Mutating a nanobody against a DUF559 domain-containing protein

The target is a DUF559 domain-containing protein from Candidatus Falkowbacteria: MSKNSALVPRARELRLTMTDAEEIVWEALRAKRFLSLKFRRQMPLVLGEYHVVVDFYCSRLKLVIEIDGSIHQRAEVKDYDALREEILRLSGYRIFRCTNSDVRNNIAIVLDRLERLIYTISSVY

The starting nanobody, numbered sequentially along its chain: EVQLVESGGGLVQAGGSLRLSCVASGIDISDSWVAWYRQPPGNERDWVATIRGGITIYADSVKGRFTVSRDNAKNTLYLQMNSLEPEDTATYYCWDTRNQIWGQGTLVTVSS

In silico complex, binder last:
Amino acid sequence: MSKNSALVPRARELRLTMTDAEEIVWEALRAKRFLSLKFRRQMPLVLGEYHVVVDFYCSRLKLVIEIDGSIHQRAEVKDYDALREEILRLSGYRIFRCTNSDVRNNIAIVLDRLERLIYTISSVY
Amino acid sequence: EVQLVESGGGLVQAGGSLRLSCVASGIDISDSWVAWYRQPPGNERDWVATIRGGITIYADSVKGRFTVSRDNAKNTLYLQMNSLEPEDTATYYCWDTRNQIWGQGTLVTVSS
């Protein structure tokens, strides 16, 4: 039974606050609306000994979509993000990154960049 | 030449409706992520709605009141604005992501 739950709730609250950006992106991706591709949200992945939850995932392309919170200022959090990204790439996943600000203010640009990446992936076969 | 021209702005009373148009030249409107933004007086430009194909996405502040649509035959983007409120007062711009261009804007004034 964990006795340090007070430290965890603030991190969860910050992630819940960023849910609005995830909802904006999900509205574009759901029901195969985006290029007829199936995306799943909050997808757990097992990467060797690591267990990560990614914001969005398309299995057909091994494509992970991550919405970065710009509020991760602690060095400890930054090191974890860099390690997490490296582990995903070494496991064969492609990663698309965007920020909460870009999603909230410039979603058309975000979706255009995503579409172009997918086109590049699809033309390599 | 690629050009976006907005029209349909004007003065309307609170609770009223307006329909904005954005006529595109030199691009296929269905071949790009196009969007509506608005700039309230003295403030920064805010995102309103985005469309491509069958995908439409709205800012929370306008969801349920505004509808973005397009007419491919006329190469025109529309914004239907219902239940207008004074805080909807702004210059409305259309944006084409592929060519990264703005229209000149059309002013909407909502009086109480």

Every structure here is computed, and every outcome comes from comparing predicted interfaces rather than from measurement.

Does mutating the nanobody's arginine 52 to glutamate, glycine 54 to aspartate and threonine 97 to lysine favour binding or disfavour it? The prediction disfavours it. Arg52 in CDR2 forms a salt bridge with the target's Glu115, which a glutamate would probably repel. The mutant docks elsewhere, pairing Glu52 with the target's Arg84, and position 97 in CDR3 leaves the target's Ile109 and Asp112.

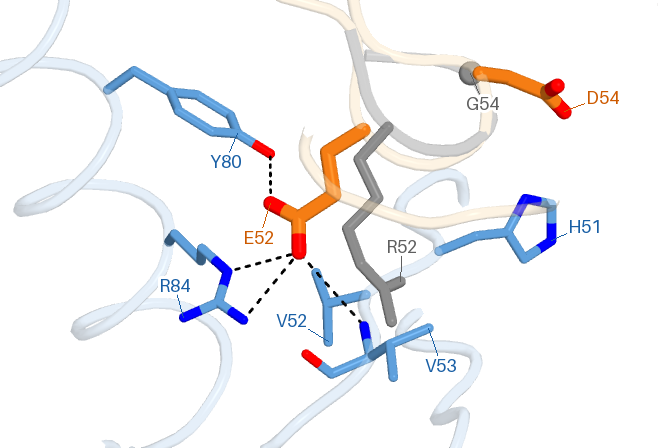
Arginine 52 to glutamate and glycine 54 to aspartate, with the old binder overlaid on the new pose; old side chains are gray, new ones orange, and target residues, including Tyr80 and Arg84, blue. In every panel, a dashed line is a polar contact in that particular model; a bond that most other predictions lack is treated as absent in the text.

Does a mutant with tryptophan 33 to phenylalanine, isoleucine 55 to threonine and tryptophan 95 to serine bind less well than the starting design? Yes, far less well in prediction, with no reliable placement. Trp33 in CDR1 lies against the target's Phe34, Ala108, Leu111 and Asp112 and hydrogen-bonds to Glu115. Ile55 covers the target's Ala28, Arg33 and Phe34, and Trp95 its Ile109. All three replacements offer less nonpolar surface, a likely cost.

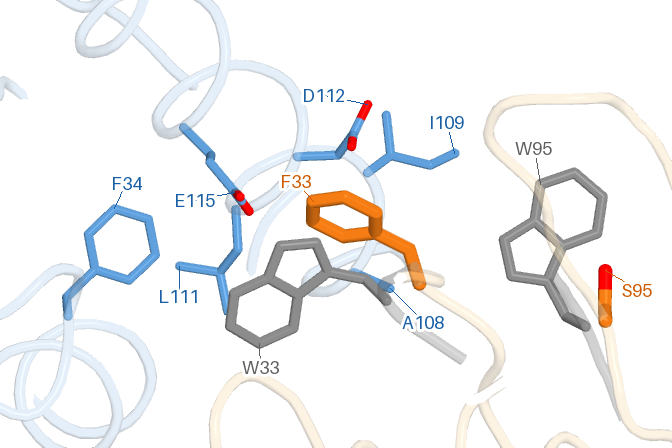
Tryptophan 33 to phenylalanine and tryptophan 95 to serine, overlaid near target Phe34, Ile109 and Glu115.

Suppose someone swaps in tryptophan 33 to aspartate, glycine 54 to glutamine and isoleucine 57 to leucine. Would that be an upgrade? No, a large predicted downgrade, with uncertain docking. Gly54 only grazes the target's Arg33, and Ile57 rests on its Ala28. The likeliest problem is trading the broad tryptophan ring for a negative charge near the target's Asp112 and Glu115.

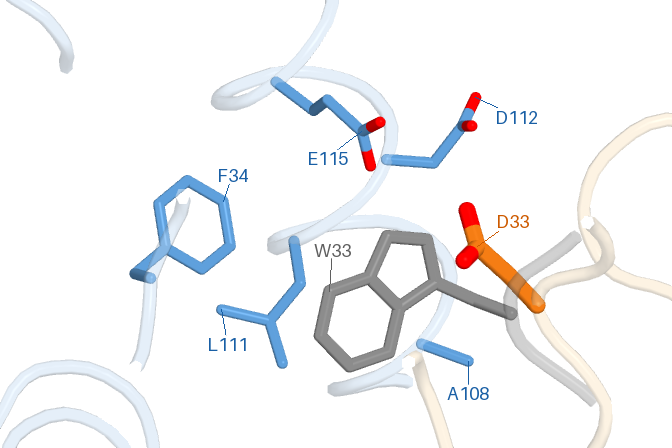
Tryptophan 33 to aspartate, overlaid near target Leu111, Asp112 and Glu115.

Is tryptophan 33 to histidine, with arginine 52 to lysine and glycine 54 to aspartate, an upgrade over the starting design? No, it is a steep computed downgrade, without a dependable pose. Both nanobody partners of the target's Glu115 change. Lysine keeps the charge, but histidine probably cannot cover what tryptophan does.

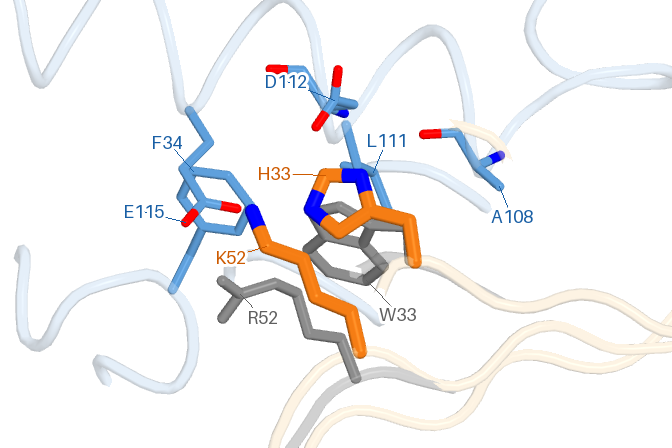
Tryptophan 33 to histidine and arginine 52 to lysine, overlaid near target Phe34 and Glu115.

Is serine 32 to histidine, with isoleucine 55 to valine, isoleucine 57 to leucine and threonine 97 to alanine, an upgrade? Yes, a predicted upgrade, and it becomes the working design. Leu57 adds the target's Glu27 and Ile107 to Ala28, while Val55 gives up the target's Phe34. Ala97 keeps the target's Ile109, trading Asp112 for Ala108, and position 32 makes no lasting contact either way.

Elsewhere, Arg98, formerly near the target's like-charged Arg116, now forms a salt bridge with its Asp112. Trp95 reaches the target's Ala108, and framework Tyr37 hydrogen-bonds to its Asn106. The nanobody may sit more snugly, though no single mutation can take the credit.

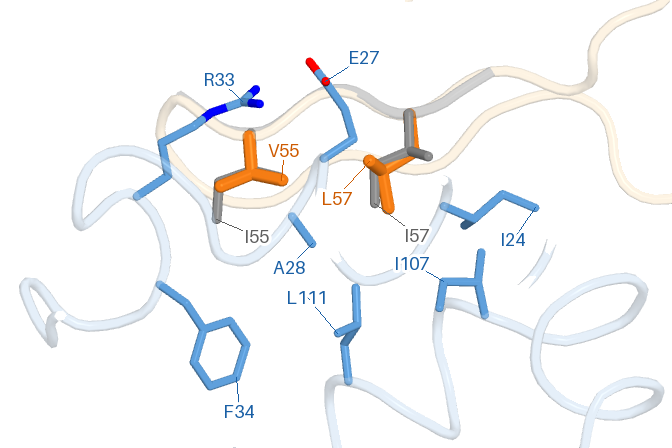
Isoleucine 57 to leucine and isoleucine 55 to valine, near target Glu27, Ala28, Phe34 and Ile107.

Would threonine 50 to lysine, tryptophan 95 to asparagine and arginine 98 to glycine count as affinity-maturing? No, predicted affinity erodes sharply and the pose becomes doubtful. Thr50 in CDR2 and Trp95 both lie against the target's Ala108, a nonpolar spot that probably suits neither lysine nor asparagine. Glycine also removes the salt bridge.

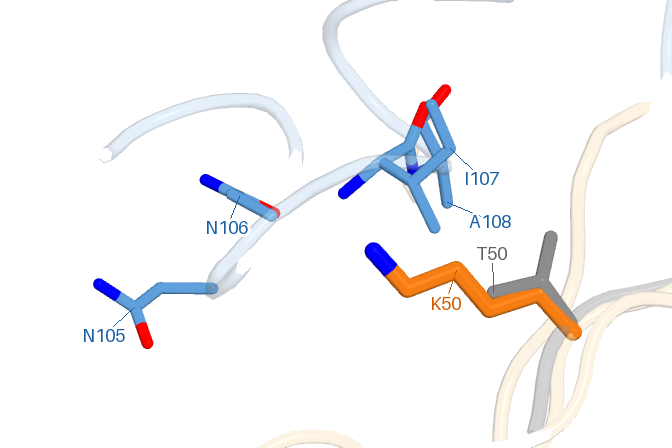
Threonine 50 to lysine, overlaid near target Ile107 and Ala108.

Do threonine 50 to aspartate, glycine 54 to asparagine, leucine 57 to isoleucine and arginine 98 to isoleucine favour binding or disfavour it? The prediction strongly disfavours them and finds no convincing complex. Aspartate may bury a charge against the target's Ala108, while position 57 reverts to a side chain that earlier made fewer contacts.

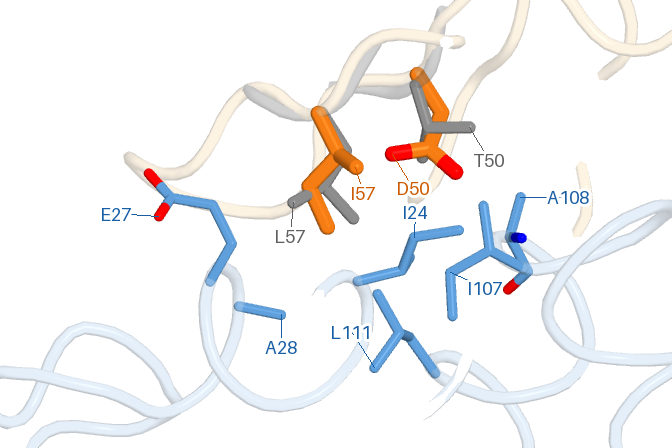
Leucine 57 to isoleucine and threonine 50 to aspartate, overlaid near target Ala28, Ile107 and Ala108.

Does a mutant with threonine 50 to serine, valine 55 to tyrosine, leucine 57 to isoleucine and arginine 98 to histidine bind less well than the working design? Yes, far less well as modelled, with no secure placement. Serine drops a methyl group beside the target's Ala108, and tyrosine may be too bulky where valine meets its Ala28 and Arg33.

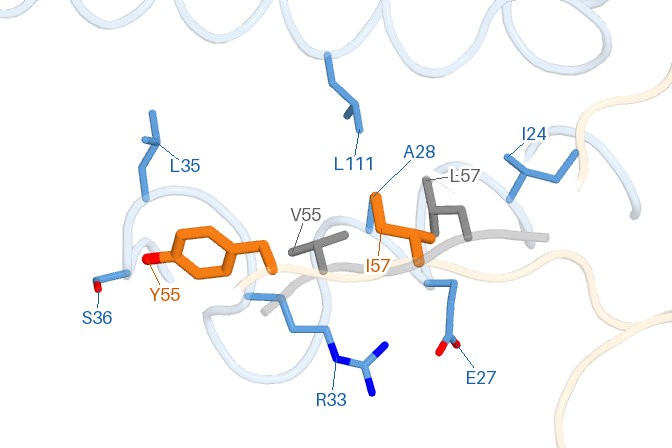
Leucine 57 to isoleucine and valine 55 to tyrosine, near target Glu27, Ala28 and Arg33.

Suppose someone swaps in arginine 52 to lysine, glycine 54 to glutamate and threonine 56 to arginine. Would that be an upgrade? Yes, a predicted upgrade, and all three join the working design. Lys52 keeps the salt bridge to the target's Glu115. Glu54 brushes the target's Arg33 as glycine did, and Arg56 skims only its Glu27, where threonine also skimmed Arg33. Opposite charges may help at these edges, but the contacts change too little to explain the gain.

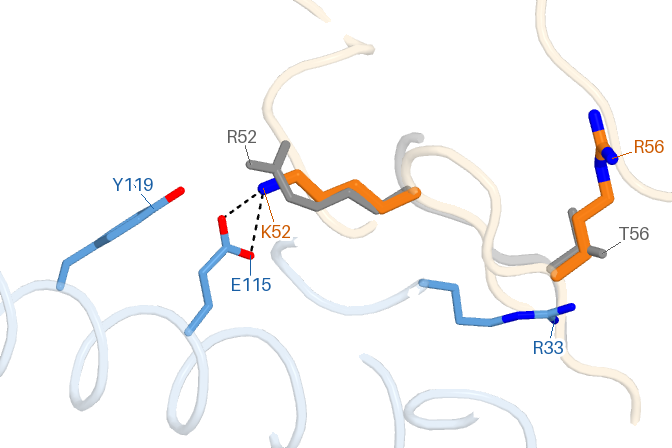
Arginine 52 to lysine and threonine 56 to arginine, near target Arg33 and Glu115.

Is leucine 57 to tyrosine, with alanine 97 to proline and arginine 98 to leucine, an upgrade over the working design? No, it is a large predicted downgrade, and the docking is unclear. Tyrosine may overfill leucine's place against the target's Glu27, Ala28 and Ile107, and proline could distort CDR3 where it meets the target's Ile109.

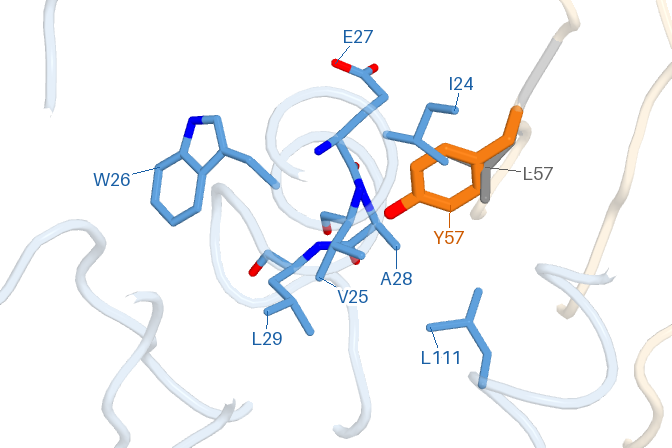
Leucine 57 to tyrosine, overlaid near target Ile24, Glu27 and Ala28.

Is lysine 52 to glycine, with arginine 56 to histidine, arginine 98 to glutamate and glutamine 100 to tryptophan, an upgrade? No, a severe computed downgrade, with no trustworthy pose. Both salt-bridging side chains go, and Glu98 would probably repel the target's Asp112. Gln100 in CDR3, which now rests on the target's Ile109, also becomes much bulkier.

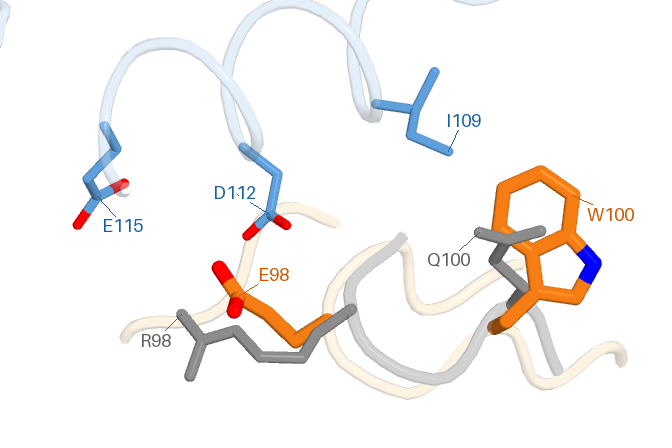
Arginine 98 to glutamate and glutamine 100 to tryptophan, overlaid near target Ile109 and Asp112.

Would leucine 57 to phenylalanine, arginine 98 to serine and glutamine 100 to tyrosine mature affinity? No, expected affinity falls steeply and the placement is unreliable. Rigid rings may fit poorly where leucine meets the target's Ala28 and glutamine its Ile109, and serine cannot keep the salt bridge.

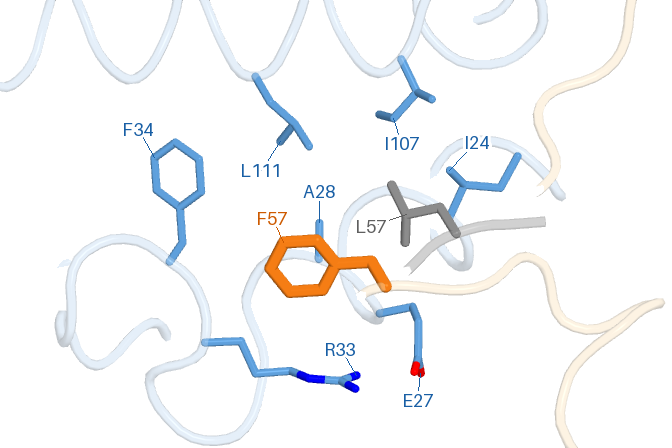
Leucine 57 to phenylalanine, near target Glu27, Ala28 and Ile107.

Do valine 55 to isoleucine, arginine 56 to lysine and arginine 98 to proline favour binding or disfavour it? Neither, the prediction suggests, so the working design stays. Ile55 regains the target's Phe34, and Lys56 grazes its Arg33 instead of Glu27. Pro98 loses the salt bridge and only skims the target's Asp112 and Arg116. That bridge therefore looks dispensable, although the added Phe34 contact may compensate.

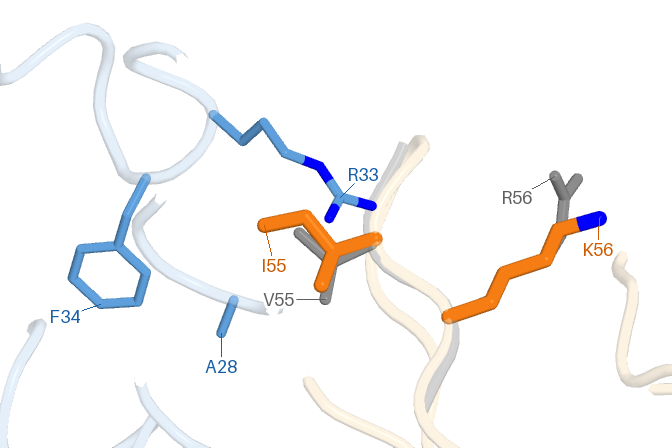
Valine 55 to isoleucine and arginine 56 to lysine, with the old binder overlaid, near target Ala28, Arg33 and Phe34.

Does a mutant with tryptophan 33 to tyrosine, lysine 52 to tyrosine, alanine 97 to tyrosine and arginine 98 to histidine bind less well than the working design? Yes, far less well by prediction, with no settled pose. The target's Glu115 loses both its usual partners, and Tyr97 probably crowds the helix at the target's Ala108 and Ile109.

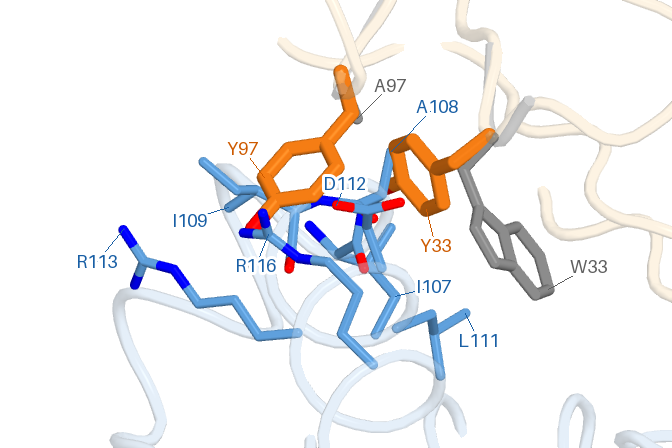
Tryptophan 33 to tyrosine and alanine 97 to tyrosine, overlaid near target Ala108, Ile109 and Asp112.

Suppose someone swaps in glutamate 54 to serine, valine 55 to alanine, leucine 57 to lysine and arginine 98 to tyrosine. Would that be an upgrade? No, a large modelled downgrade, with docking in doubt. Alanine shrinks one side chain covering the target's Ala28 and lysine charges the other, probably weakening this nonpolar patch despite the target's nearby Glu27.

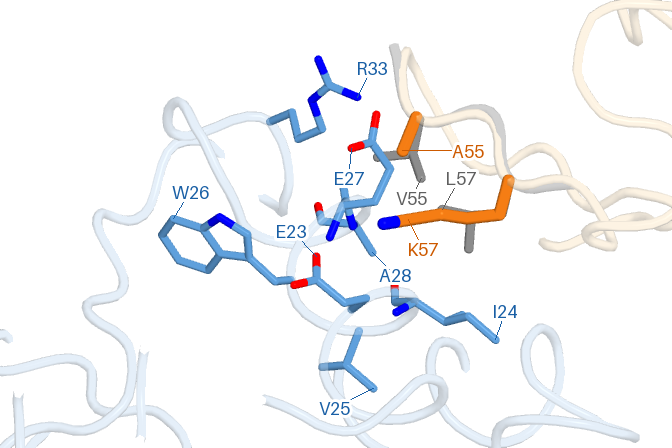
Leucine 57 to lysine and valine 55 to alanine, overlaid near target Glu27, Ala28 and Arg33.

Is tryptophan 33 to valine, with alanine 35 to lysine, tryptophan 95 to asparagine and alanine 97 to tryptophan, an upgrade over the working design? No, it is a major predicted downgrade, lacking a credible pose. Two rings that lie against the target's helix disappear, while two alanines near its Ala108, including the lightly touching Ala35 in CDR1, grow. Gaps and crowding both seem likely.

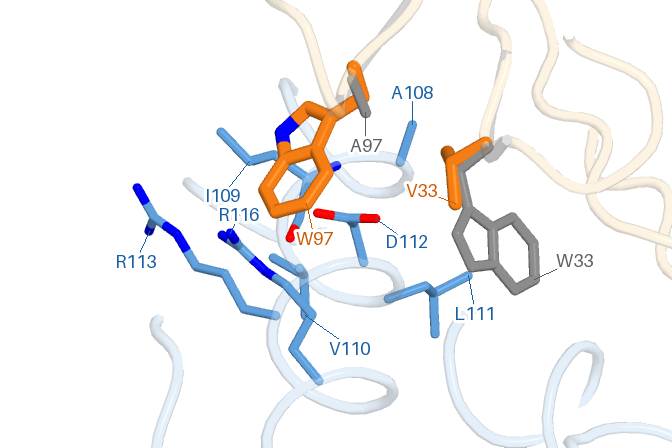
Tryptophan 33 to valine and alanine 97 to tryptophan, overlaid near target Ala108, Ile109 and Leu111.

Is threonine 50 to tryptophan, with valine 55 to alanine and alanine 97 to threonine, an upgrade? No, a steep computed downgrade, with uncertain placement. The starting design accommodates Thr97, so suspicion falls more on tryptophan crowding the target's Ile107 and Ala108, both now touched by Thr50, or on alanine uncovering its Ala28.

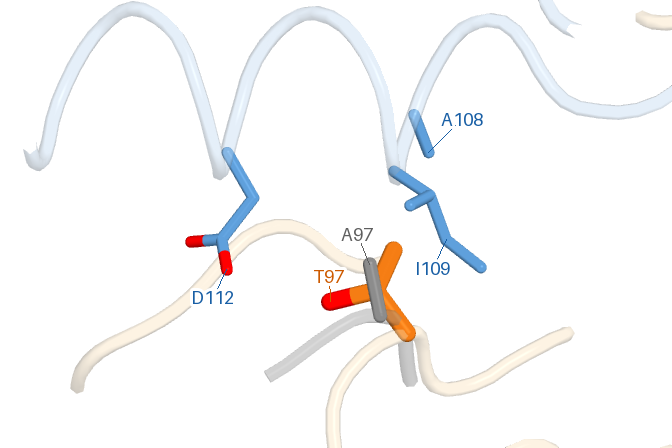
Alanine 97 to threonine, near target Ala108, Ile109 and Asp112.

Would alanine 35 to valine, lysine 52 to alanine, leucine 57 to lysine and arginine 98 to lysine be affinity-maturing? No, predicted affinity erodes badly, and no dependable complex emerges. Position 98 stays positive, but Ala52 cannot pair with the target's Glu115, and Lys57 probably suits its Ala28 and Ile107 poorly.

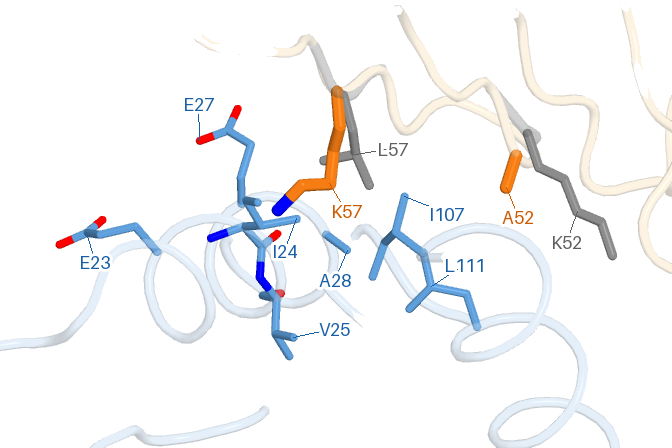
Leucine 57 to lysine and lysine 52 to alanine, overlaid near target Glu27, Ala28 and Ile107.

Do valine 55 to methionine, tryptophan 95 to tyrosine, alanine 97 to isoleucine and glutamine 100 to tyrosine favour binding or disfavour it? The prediction strongly disfavours them, leaving the pose unresolved. Methionine lengthens the side chain beside the target's Ala28, and all three CDR3 residues around its Ile109 change shape, plausibly spoiling the fit.

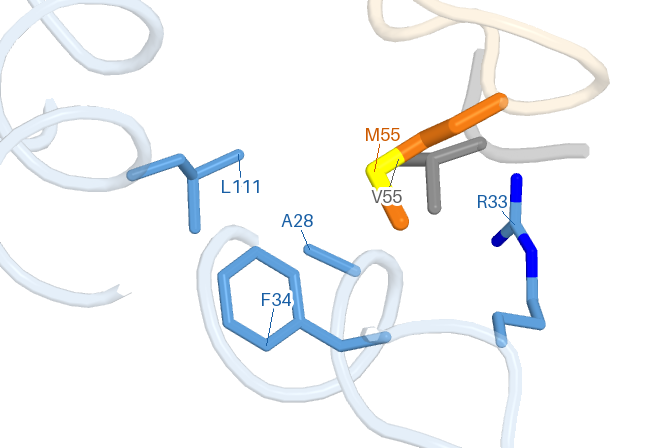
Valine 55 to methionine, near target Ala28, Arg33 and Phe34.

The best design overall adds His32, Lys52, Glu54, Val55, Arg56, Leu57 and Ala97 to the starting nanobody. Its interface is confidently modelled, and it is predicted to bind far better than the start.

Its sequence is: EVQLVESGGGLVQAGGSLRLSCVASGIDISDHWVAWYRQPPGNERDWVATIKGEVRLYADSVKGRFTVSRDNAKNTLYLQMNSLEPEDTATYYCWDARNQIWGQGTLVTVSS

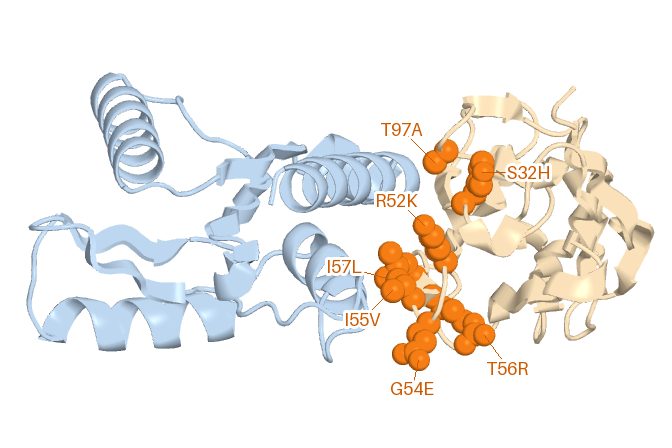
The final complex, with the target pale blue, the nanobody pale orange and the changed side chains as orange spheres.

What does this target want from a binder? Mutations always come in groups here, so each preference is an inference. The predictions favour Trp33 across the target's Phe34, Ala108, Leu111 and Asp112, with its hydrogen bond and a lysine or arginine at 52 both meeting the target's Glu115. Around the target's Ile107, Ala108 and Ile109, they favour Trp95 and Gln100 alongside compact Thr50 and Ala97. Over its Ala28, they favour valine or isoleucine at 55 and leucine at 57.

In the framework, Trp47 rests on the target's Ile24 and Ile107, and Tyr37 hydrogen-bonds to its Asn105 backbone. Arg98 pairs usefully with the target's Asp112 but appears replaceable, at least by proline. The predictions argue against replacing Trp33 or Trp95, removing the positive charge at 52, or putting rings or charges at 50, 57 and 97.